Holo-[acyl-carrier-protein] synthase from Helicobacter acinonychis poses a mixed chemical problem: a binder must cover hydrophobic side chains on both helices and strands while accommodating the charged groups between them.

Target sequence: MIGIDIVSIARVERCVKRFKMKFLERFLSPSEILLCRDKSSTIAGFFALKEACSKALQVGIGKELSFLDMCISKSPKNAPLITLSKEKMNYFNIQSLSASISHDAGFAIAVVVVS

Starting binder sequence: GLEGESFKEEQRELLRYARPIDMAIEAVEKGKNLKEAADEIVSRMDEEEKEVFVLLYPKILEMNEELRGSYTPREAKIIKNVKRLLYLIYKKLQ

This is the structural model for those sequences.
């Protein structure tokens, strides 16, 4: 299925300035925080990606799926990748996740397709 | 630190801009008439949501083309209808 999310980079920047690490820790692992390199555009992209993934899985963030159940990494060509454990893949009865993040006009946009 | 209720409030505000697209996907999944769904969705959008949708519509279409190879035939059919519905919304906002 498909999920999409659109996140204001400026609003994420304000959240980071106000709440600092406490904001990031709610939805990113330590390794994912390092991948963001303190860039609000990347942080907004990762937030949008995890939200889009939760929509593609048709459950949202909650008891069945937490932010930290979803793992973001980078491909050798620096494209974002999102993965779940084998247990979660089986739970949702999916075989693959495909994703894209883009930035335009002050927004981060993420699309996730699960098959 | 950022308590659970404060984070949920920020999460809600961060998520609002995809709401028209979420409504479009739901309408297609429920088999709604696309022209009627477009009217309903536009009527539910506030002015900021309309502005952001129009601004980002071309990029959303571009990103969909990047991922087209990942769709099953069933998903491709659903996404075709979602694209048609988003187009109808976009036209109504011009």
């Amino acid at each position: 299925m498909i999920g999409i999310d659109i996140v204001s980079i400026a609003r994420v920047e304000r959240c980071v300035k106000r709440f600092k690490m406490k904001f990031l820790e709610r939805f990113l692992s330590p390794s994912e925080i390092l991948l963001c390199r303190d860039k609000s555009s990347t942080i907004a992209g990762f937030f949008a990606l995890k939200e889009a993934c939760s929509k593609a899985l048709q459950v949202g963030i909650g008891k069945e799926l937490s932010f930290l159940d979803m793992c973001i990494s980078k491909s050798p060509k620096n494209a974002p990748l999102i993965t779940l454990s084998k247990e979660k893949m089986n739970y949702f009865n999916i075989q693959s996740l495909s994703a894209s993040i883009s930035h335009d006009a002050g927004f981060a946009i993420a699309v996730v397709v699960v098959s | 630190g950022l308590e659970g209720e404060s984070f949920k409030e920020e999460q809600r505000e961060l998520l609002r801009y995809a709401r028209p697209i979420d409504m479009a996907i739901e309408a297609v999944e429920k088999g709604k008439n696309l022209k009627e769904a477009a009217d309903e969705i536009v009527s539910r959008m506030d002015e900021e949501e309309k502005e952001v949708f129009v601004l980002l519509y071309p990029k959303i279409l571009e990103m969909n083309e990047e991922l087209r190879g990942s769709y099953t035939p069933r998903e491709a059919k659903i996404i075709k209808n979602v694209k048609r519905l988003l187009y109808l919304i976009y036209k109504k906002l011009q």

The 94-residue minibinder lays helix 1 across the target's F23, F47 and I6, passing the charged D5, E51 and K55. Helix 3 covers the target strands bearing S100, F107 and I109. All structures and effects described here are computational predictions for the interface, not measurements. Each candidate edits the baseline, the best binder so far, and is compared with it.

## Candidate 1: E10N

E10N is predicted to be deleterious. In helix 1, glutamate lies against target C15; asparagine keeps that contact and adds target F19. The added contact does not explain the loss, but removing a negative charge near target R11 may.

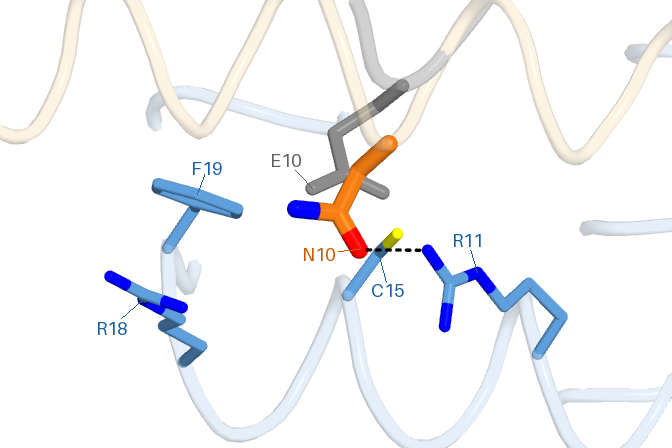
E10N beside target R11, C15 and F19, with the old side chain gray, the new one orange and target residues blue. Dashes in these pictures mark polar contacts in a single prediction; some don't hold up in repeat predictions, and the text doesn't count them.

## Candidate 2: E13Q

E13Q is predicted to be neutral, and the baseline stands. Both helix 1 side chains rest against target R11, suggesting that this contact does not need a charge. Elsewhere, binder E29 loses its hydrogen bond to target Q58.

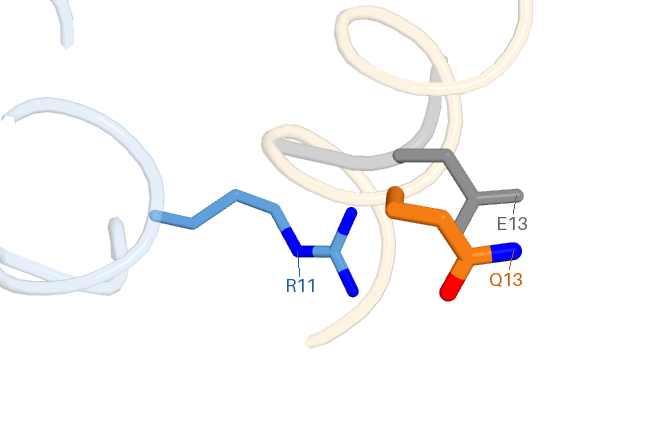
E13Q beside target R11.

## Candidate 3: L15H

L15H gives a large predicted gain and enters the baseline. Leucine presents a nonpolar helix 1 side chain to target E51. Histidine hydrogen bonds to both D5 and E51 of the target and also contacts its F47. The likely benefit is that these carboxylates now face a polar partner, easing the cost of shielding them from water.

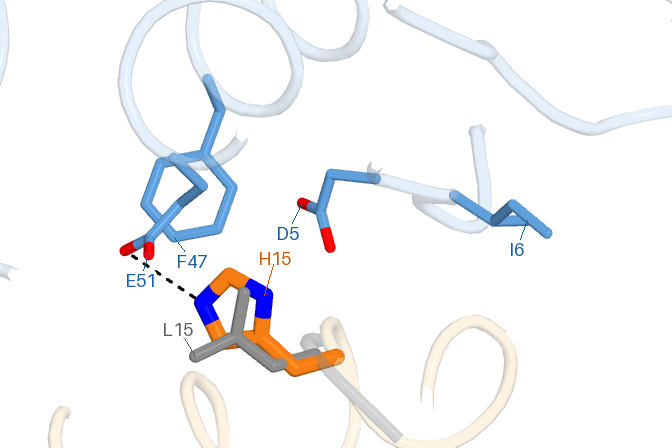
L15H among target D5, I6, F47 and E51.

## Candidate 4: Y17W

Predicted affinity is about the same with Y17W, which is not retained. Tryptophan covers target I6 and F107 as tyrosine does, so either aromatic side chain seems to suit this helix 1 position. The backbone of binder L2 also gains a hydrogen bond to target R26.

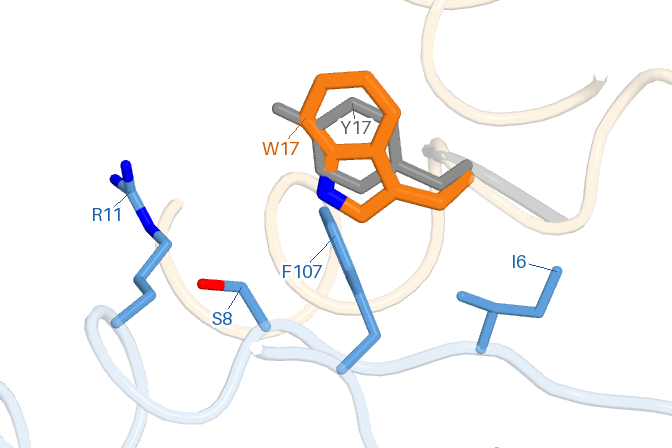
Y17W with target I6, S8, R11 and F107.

## Candidate 5: F7M

F7M leaves predicted binding essentially unchanged and is set aside. Phenylalanine, early in helix 1, sits against target F23 and R26. Flexible methionine also reaches target F19 and K22, while binder Q11 gains a hydrogen bond to target R26. The wider reach may simply offset the loss of the ring.

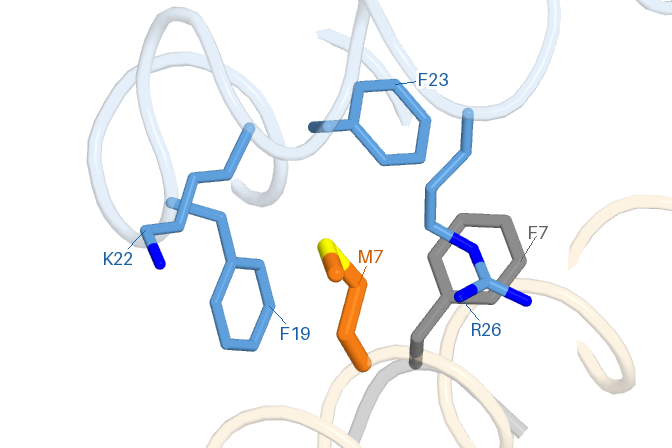
F7M among target F19, K22, F23 and R26.

## Candidate 6: M63A

M63A is predicted to impair binding. Methionine extends from helix 3 across target S100, I101, S102, I109, A110 and V111, whereas alanine offers only a backbone hydrogen bond to S100. Uncovering these strands probably drives the loss. Contacts also shift elsewhere: binder H15 disengages from target F47 and E51, while binder F7 and Q11 reach target F67.

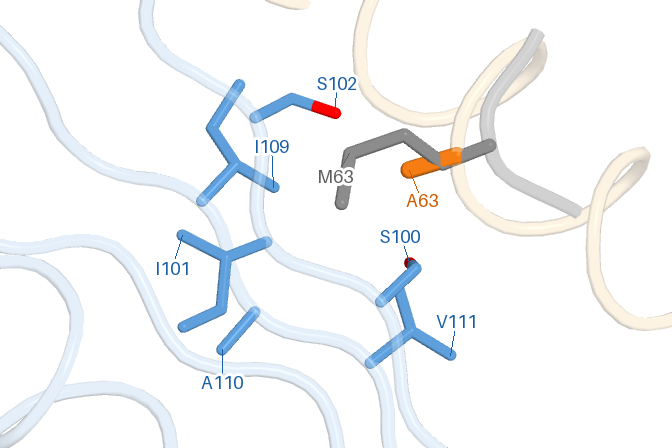
M63A with target S100 to S102 and I109 to V111.

## Candidate 7: V52L

Predicted affinity is much lower with V52L. Both valine and leucine meet target F107 from helix 3, so the contacts do not explain the drop. The compact, beta-branched shape of valine may fit here in a way that leucine cannot reproduce.

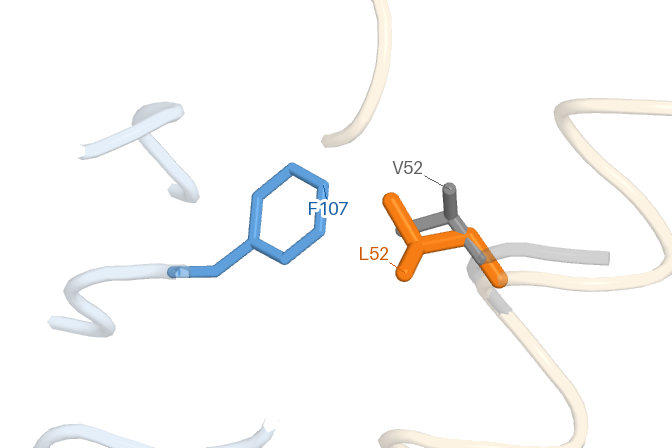
V52L beside target F107.

## Candidate 8: I25D

I25D brings a predicted loss. Isoleucine in helix 1 only grazes target I2, and aspartate finds no lasting partner. Binder D22 also loses its packing against target K55, although binder L67 and S70 gain contact with target V113. A carboxylate is plausibly costly beside the target's nonpolar I2 and I4.

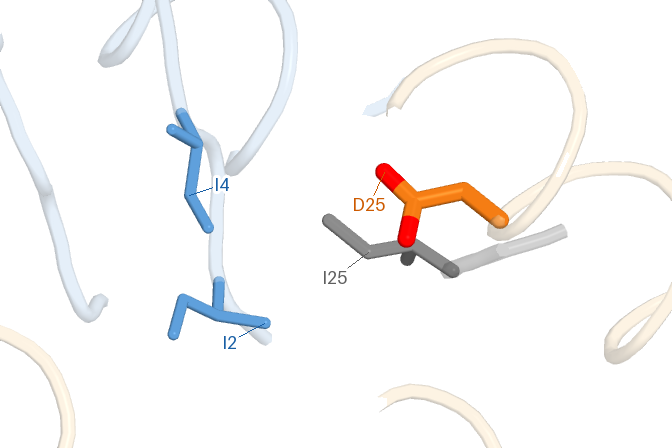
I25D near target I2 and I4.

## Candidate 9: D22Q

D22Q is predicted to be strongly deleterious. The helix 1 aspartate forms a salt bridge with target K55, which neutral glutamine cannot make. Losing that pairing is a reasonable explanation, but the variant cannot be placed reliably on the target, so its contacts are uncertain.

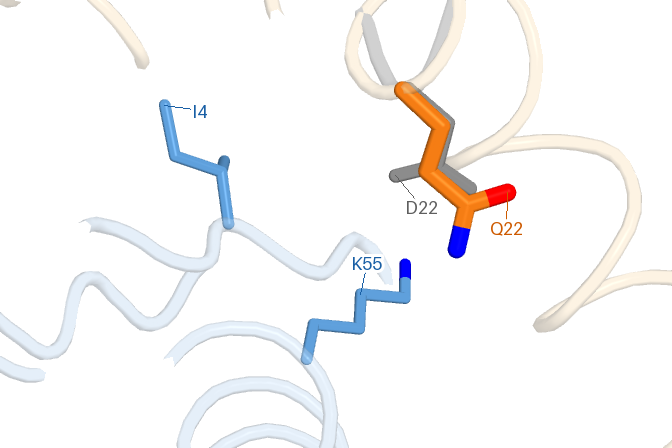
D22Q overlaid on the baseline's pose, with target I4 and K55.

## Candidate 10: E3S

E3S is predicted to improve binding and is carried forward. Glutamate in the N-terminal loop has no persistent target contact. With serine, the backbones of binder S3 and L2 both hydrogen bond to target R26, and binder L2 and F7 gain contact with target F23 and F27, respectively. Serine may help by letting the loop settle against the target. The gain comes even though binder H15 loses its hydrogen bonds to target D5 and E51 and its contact with F47.

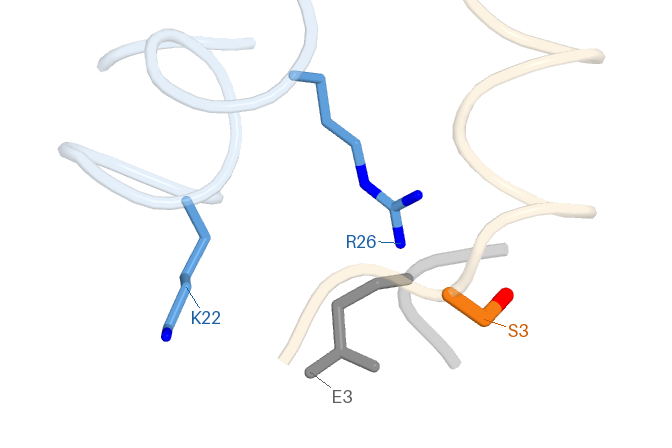
E3S near target K22 and R26.

## Candidate 11: Y17G

A large predicted loss follows Y17G. Tyrosine covers target I6 and F107, but glycine only brushes I6. Binder H15 recovers its hydrogen bonds, while binder E10 loses a salt bridge to target R11. Since tryptophan is tolerated, the missing ring surface is a likely cause, and glycine may also destabilize helix 1.

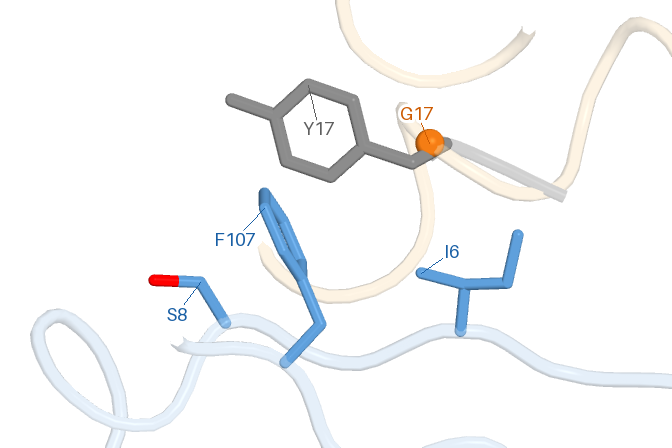
Y17G with target I6, S8 and F107.

## Candidate 12: I60W

I60W is predicted to impair binding severely. Isoleucine in helix 3 makes light contact with target I4, I6 and I109, whereas tryptophan sits more firmly against I4 alone. The contacts do not account for so large a loss, though the bulky ring may disturb the surrounding fit.

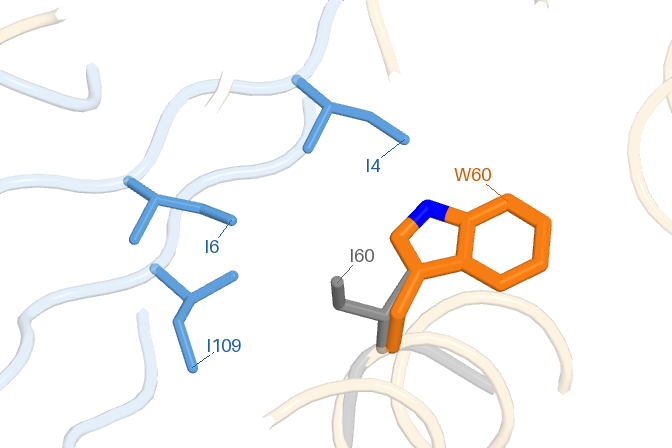
I60W among target I4, I6 and I109.

## Candidate 13: V52Y

With V52Y, predicted affinity is lower. Tyrosine keeps valine's contact with target F107, but binder L56 loses target I109 while binder I25 gains target I4. Tyrosine costs less than the smaller leucine, so the preference for valine seems to reflect shape more than size alone.

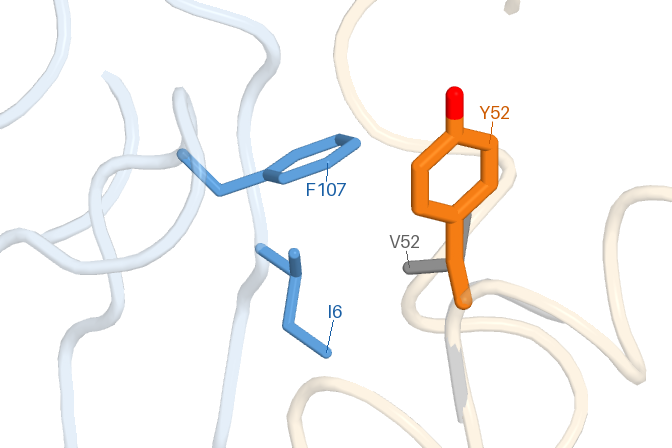
V52Y near target I6 and F107.

## Candidate 14: H15S

H15S is predicted to be beneficial and joins E3S in the baseline. Before this edit, histidine lies against target D5 and E51 without hydrogen bonding to either. Serine restores a hydrogen bond to D5, although the binder's S3 backbone loses its bond to target R26. A small hydroxyl donor may fit this acidic site more easily than an imidazole ring, while supplying the polarity that leucine lacks.

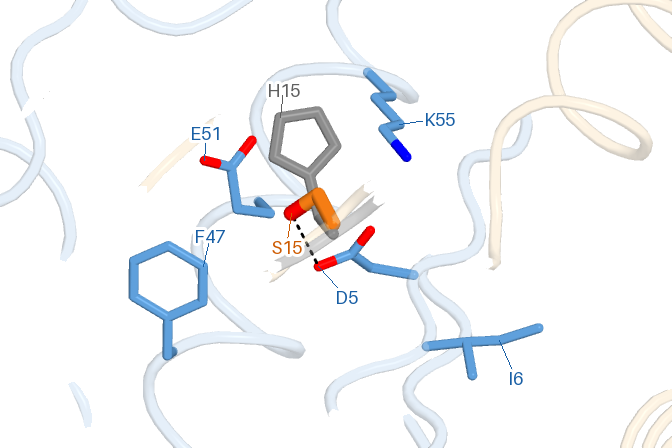
H15S among target D5, F47, E51 and K55.

## Candidate 15: L61V

L61V has no clear predicted effect and is not kept. Neither side chain engages the target consistently from this helix 3 position, which may explain the tolerance. Elsewhere, binder E75 gains contact with target M1, and binder A18 loses target I6.

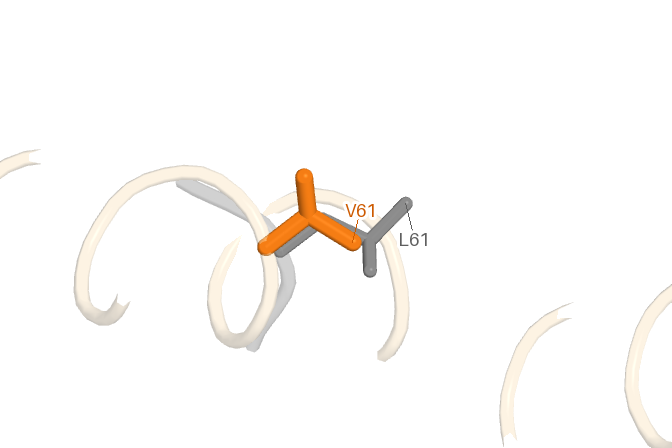
L61V, with no target residue close enough to be drawn.

## Candidate 16: V82L

The prediction for V82L is neutral, leaving the baseline in place. Valine in helix 4 makes no sustained target contact, and the longer leucine just reaches target I2, apparently too lightly to matter. Binder I25 also gains contact with target I4.

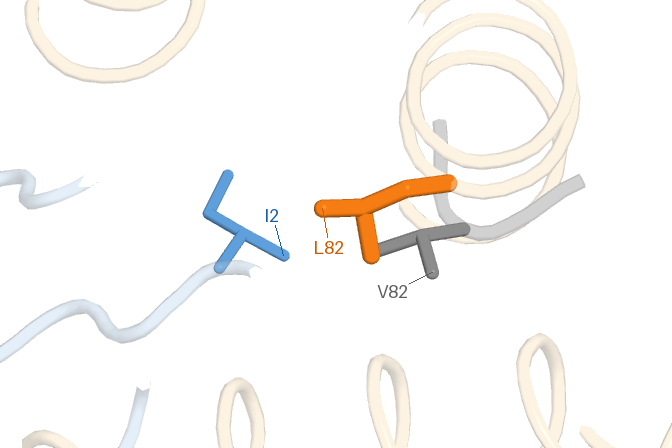
V82L near target I2.

## The resulting design

The best design overall is candidate 14, which differs from the start by E3S+L15S. Its predicted affinity is much higher than that of the starting binder, and its interface is modelled with confidence.

Final binder sequence: GLSGESFKEEQRELSRYARPIDMAIEAVEKGKNLKEAADEIVSRMDEEEKEVFVLLYPKILEMNEELRGSYTPREAKIIKNVKRLLYLIYKKLQ

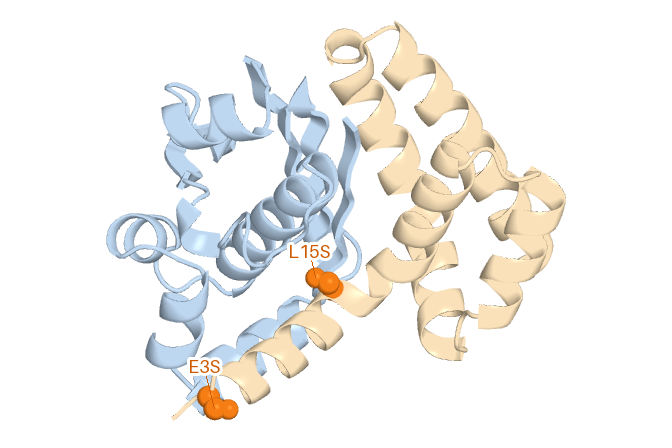
The final complex, with the target pale blue, the binder pale orange and the side chains changed by E3S+L15S as orange spheres.

The predictions favor broad hydrophobic coverage with polar partners at the target's charges. On helix 1, binder F7 and L14 cover the patch around target F23, and position 17 favors an aromatic ring against target I6 and F107. On helix 3, the preferred arrangement is valine at 52 against target F107, with a long nonpolar side chain such as M63 across the strands. Binder L56 and L67 extend that surface, although they, like L14, are untested.

Among the polar positions, the predictions favor a hydrogen bond donor at 15 facing target D5, with serine the best of those tried, and aspartate at 22 facing target K55. They also prefer glutamate at 10 near target R11, and serine over glutamate at 3, in the loop beside target R26.

They disfavor leucine against the target's acidic pair, stripping the side chain from binder position 17 or 63, neutralizing position 10 or 22, and placing aspartate at 25. Added bulk at 52 or 60 is also predicted to weaken binding, even when the larger side chain still touches the target.